# Mutations in a minibinder against a Luteibacter globin

The target is a globin from Luteibacter, possibly one domain of a larger protein. Its site combines helices and loops bearing charged, polar and hydrophobic side chains.

Target sequence: MNLSHQINEAFATRQMPELVADTSRPHISDREDAESVSHLSREKLDWSLLQKHADALYAMTPAAFRYYLPRFMVVAMEPSDITPLFVSPILQMLDAGPDESYWSDRFRHFWLGMTVAEYEAVKAWLVFMASSDDFGLDDIVLARCFDTVDLLCRAGDV

Starting 65-residue minibinder: MSRKDEQRVRENVKGLLHRLWDREGIFSDEISAYAWAVAEANPGLPPEELERRVREFVAELEARR

The binder engages the site through its first helix and a following loop. All structures and binding outcomes here are predictions from computed models of the interface, not measurements. Each mutant is compared with the parent, the best design up to that point, and all mutations are in the binder.

## 1. Q7->N and R10->E

This pair is predicted to impair binding greatly. In the parent, Q7 hydrogen-bonds to target T83 and rests against L85, while R10 forms a salt bridge with target D55. The mutant has no reliable pose. Placing an acid opposite D55 is a plausible cause, although the two mutations are not separated.

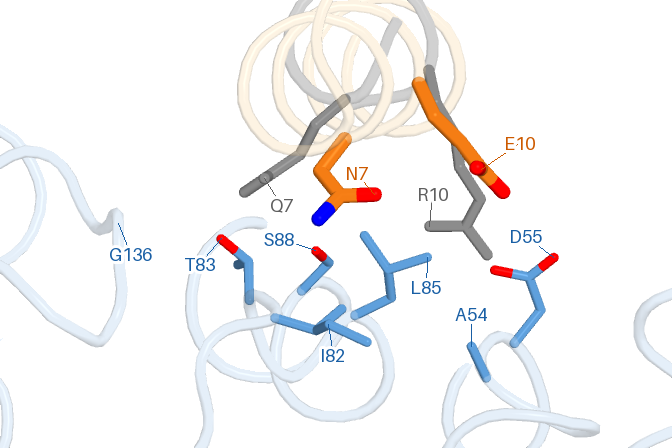
Q7->N and R10->E near target D55, T83 and L85, with old side chains in gray, new ones in orange and target residues in blue. These views use one predicted model apiece and draw its polar contacts as dashes; the discussion ignores those that don't recur across predictions.

## 2. K14->M

K14->M is predicted to be harmful. The lysine bridges target D30 and D55 and lies against D55 and Y58. Methionine offers similar length without the charge, and its placement is uncertain, suggesting that these two acids need a positive partner.

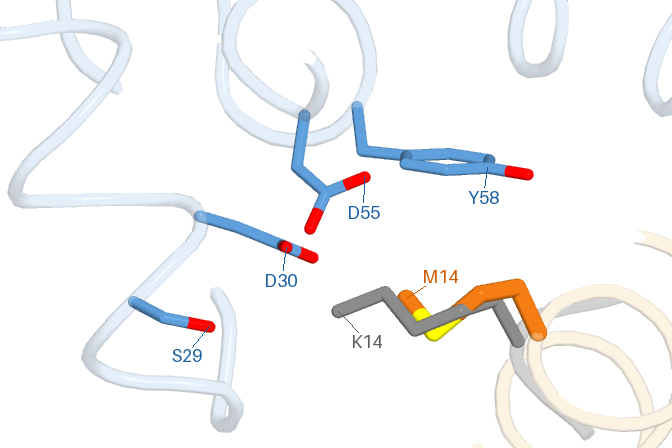
K14->M with target D30, D55 and Y58.

## 3. K14->R and H18->D

The mutant is inferior by the score and cannot be positioned with confidence. Parent H18 hydrogen-bonds to target R25 and D30 and touches H27 and Y58. Aspartate there might repel D30, or arginine might fit the K14 site poorly despite retaining its charge.

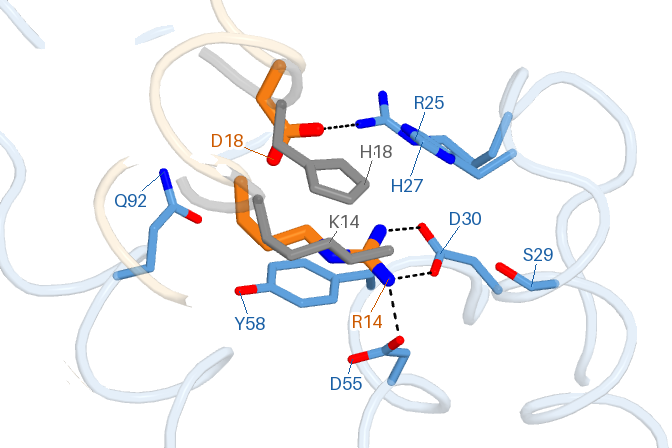
K14->R and H18->D with target R25, D30, D55 and Y58.

## 4. H18->N

H18->N is predicted to improve binding, and the mutant becomes the parent. Asparagine keeps the hydrogen bond to target R25 and the contact with Y58, but gives up those with D30 and H27. Binder E11 now packs against target S88. A compact, neutral amide may fit better than the ring, though the contacts alone do not explain the gain.

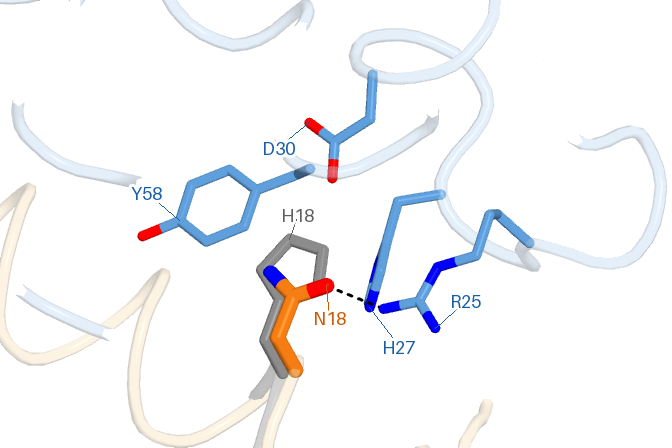
H18->N with target R25, H27, D30 and Y58.

## 5. K14->W and N18->M

Together these mutations are predicted to be very harmful. No dependable pose emerges. Tryptophan cannot replace the salt bridges from K14 to target D30 and D55, and methionine is a poor substitute for the amide that bonds to target R25. Both put hydrophobic groups in a charged region, which probably accounts for the loss.

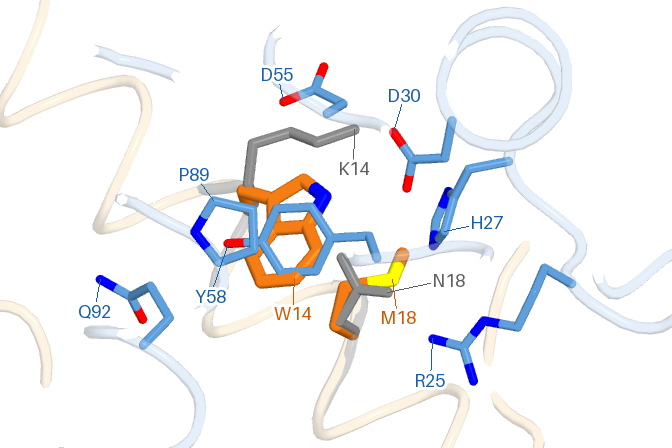
K14->W and N18->M, overlaid on the parent's pose, with target R25, D30, D55 and Y58.

## 6. Q7->N and R23->T

This mutant is superior by the score, so both mutations carry forward. The shorter N7 stays against target L85 but no longer reaches T83. T23 loses the arginine's hydrogen bond to the backbone of target Y102 and only grazes S104. Meanwhile, binder N18 gains a hydrogen bond to target D30, which may offset these losses.

Neither mutation can be credited alone. However, the tolerance of N7 here points to R10->E as the likelier problem in mutant 1.

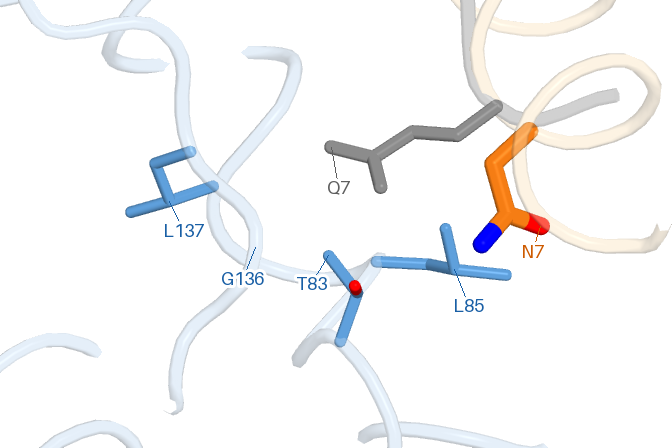
Q7->N with target T83 and L85.

## 7. R10->L and D22->W

Predicted binding is greatly impaired by this pair, and the pose is unresolved. R10->L removes the charge that pairs with target D55. D22->W replaces an acid that bridges target R25 and lies against R106. Either salt bridge could matter, and the bulky tryptophan may also be hard to accommodate.

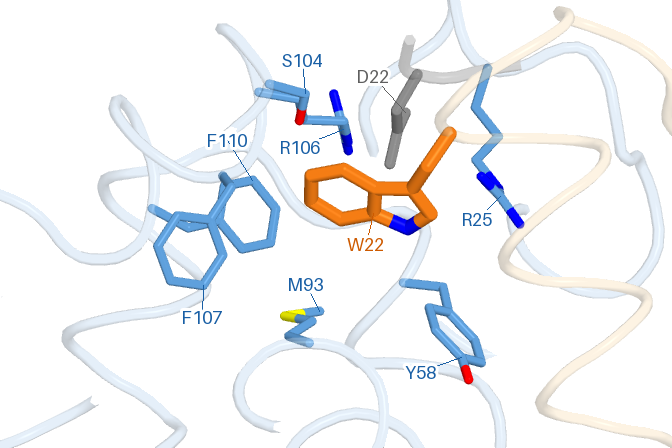
D22->W with target R25, S104 and R106.

## 8. W21->D

W21->D is predicted to be very harmful. The parent's indole ring lies against P26 in a target loop, whereas the mutant has no trustworthy placement. A small, charged side chain presumably cannot supply the nonpolar surface that suits proline.

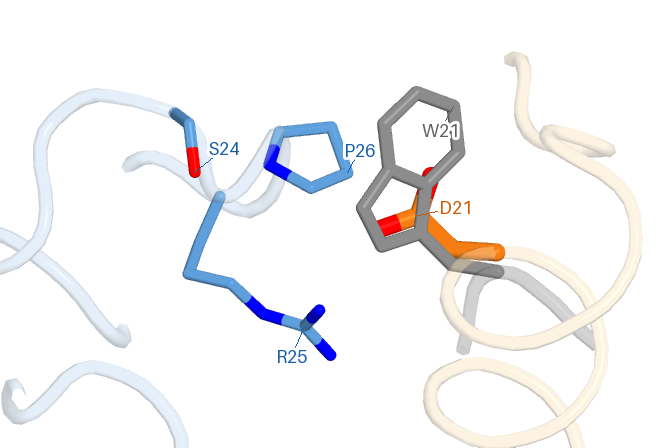
W21->D with target S24, R25 and P26.

## 9. R3->I and R19->A

By the score, this mutant is far inferior. Parent R3 only brushes target I82, while R19 hydrogen-bonds to target Q92. Alanine cannot make that bond, but with no reliable pose and two mutations, the cause remains open.

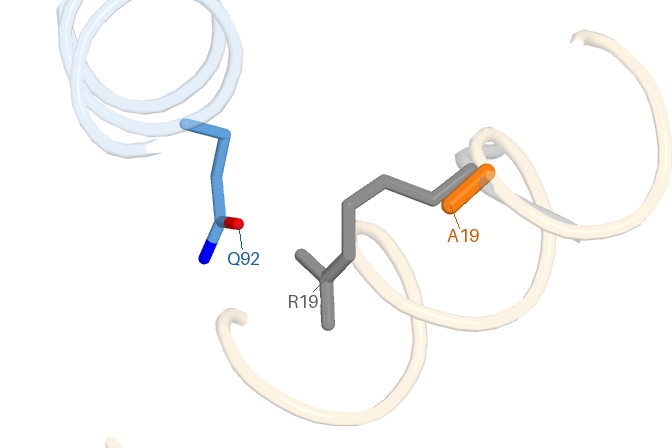
R19->A with target Q92.

## 10. F27->G

F27->G is predicted to impair binding. From the binder's loop, phenylalanine packs against target P26 and H27, while glycine makes no lasting contact. Binder N18 also loses its bond to target D30, although E11 gains one to target S88. The ring probably helps hold this end of the interface in place.

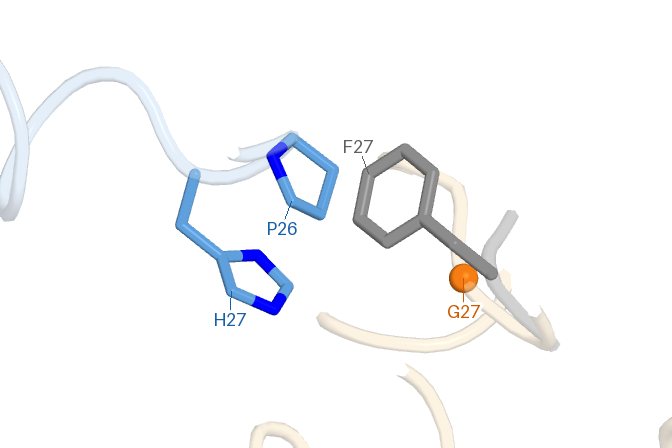
F27->G with target P26 and H27.

## 11. G15->Q and W21->L

The combination is predicted to be harmful. G15 only skims target Y58 and Q92, whereas Q15 rests on Q92 and hydrogen-bonds to the S88 backbone. L21 still touches target P26, with a smaller side chain than tryptophan.

Binder E11 trades packing on target S88 for a hydrogen bond to it and contact with L85. Binder R19 loses its bond to target Q92, and D22 its contact with target R106. Crowding at position 15 or reduced coverage of P26 could be responsible.

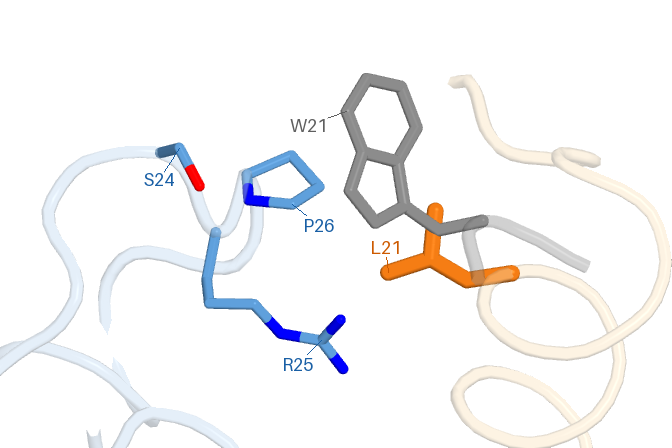
W21->L with target S24, R25 and P26.

## 12. N7->G and E11->Q

This mutant is inferior by the score. Glycine gives up most of the contact between N7 and target L85. Q11 keeps the glutamate's packing against target S88 and adds a hydrogen bond to it, while binder D22 loses contact with target R106. The lost packing may outweigh the new bond.

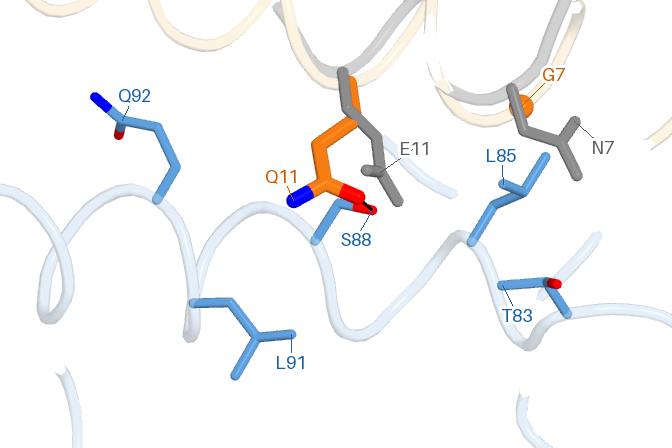
N7->G and E11->Q with target L85, S88 and Q92.

## 13. K4->R and E11->N

These mutations are predicted to improve binding greatly, and both enter the parent. Neither lysine nor arginine at position 4 contacts the target consistently. N11 retains packing against target S88, adds a hydrogen bond to it, and makes a backbone hydrogen bond with target Q92. The backbone of binder G15 also gains a bond to target Y58.

The shorter amide may let the helix sit closer. The contacts thus point to E11->N, though it is not tested alone.

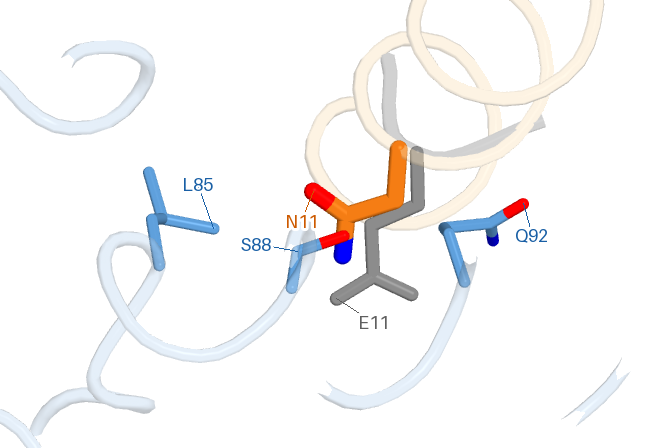
E11->N with target L85, S88 and Q92.

## 14. N12->Q and D22->E

The pair is predicted to be very harmful and leaves the pose uncertain. Both side chains keep their chemistry and grow by one carbon. Parent N12 has only marginal contact with target Q92, while D22 pairs with target R25 and touches R106. Side-chain length may matter at either position.

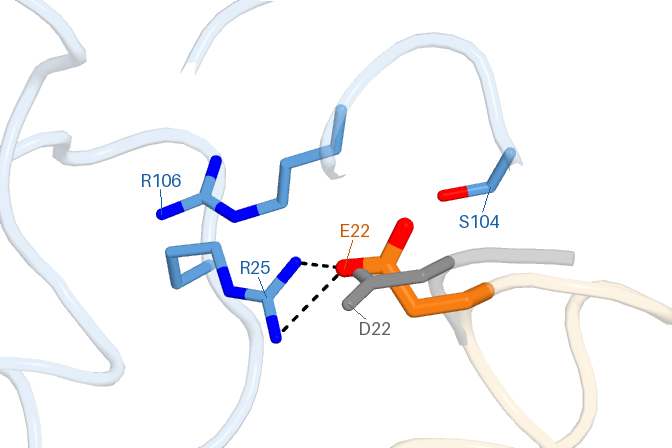
D22->E with target R25, S104 and R106.

## 15. R3->I and D22->A

This mutant is far inferior by the score. I3 loses the arginine's faint contact with target I82. A22 still touches target R106 but cannot form the salt bridge with R25. Binder N18 and W21 now pack against target R25, and N18 loses its bond to target D30.

The missing salt bridge is a likely cause. However, R3->I also appears in mutant 9 and may contribute to both losses.

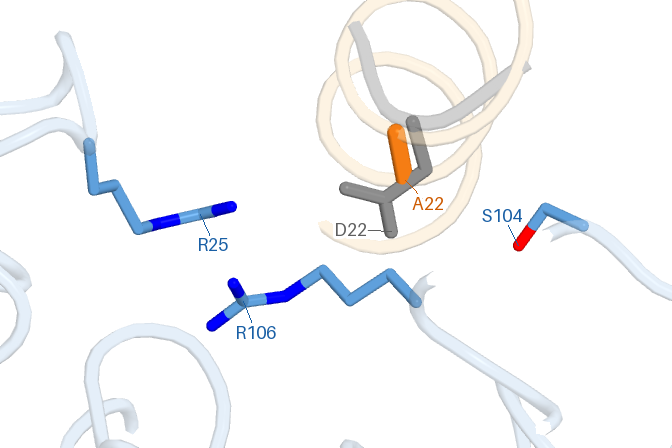
D22->A with target R25, S104 and R106.

## 16. D22->W and F27->I

These mutations are predicted to impair binding severely. Tryptophan again removes the acid facing target R25, and isoleucine replaces the flat ring against target P26 and H27 with a branched chain. The mutant cannot be placed reliably, and either mutation could explain the outcome.

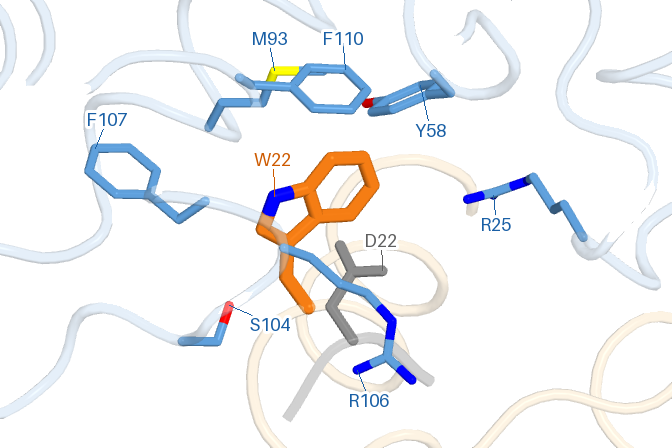
D22->W with target R25, S104 and R106.

## Final design

Mutant 13 is the best overall and is far superior to the starting design by the score, with a confidently predicted interface. It carries K4->R, Q7->N, E11->N, H18->N and R23->T.

Final sequence: MSRRDENRVRNNVKGLLNRLWDTEGIFSDEISAYAWAVAEANPGLPPEELERRVREFVAELEARR

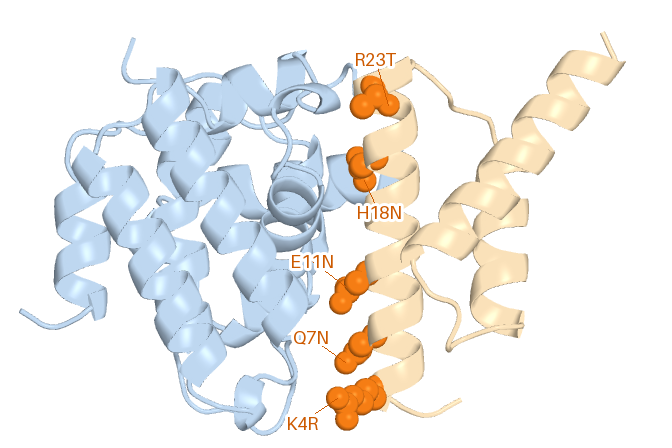
The final complex, with the target in pale blue, the binder in pale orange and side chains that differ from the start as orange spheres.

## What the target wants from a binder

The predictions favor complementary charges along the binder's first helix. K14 bridges target D30 and D55 and hydrogen-bonds to S29, R10 also pairs with target D55, and D22 pairs with target R25. Only the evidence for K14 includes a single mutation.

Short, neutral amides suit the polar contacts, with N11 facing target S88 and Q92, and N18 facing target R25, D30 and Y58. Binder N7 covers target L85, G15 lies close to target Y58, and R19 bonds to target Q92. The target's loop favors nonpolar partners, with binder W21 against P26, L17 against H27, and F27 against both.

The predictions disfavor removing the charge at binder position 14, placing aspartate at 21, or losing the side chain at 27. Paired mutations also argue, less directly, against replacing R10 or D22, even with glutamate at 22.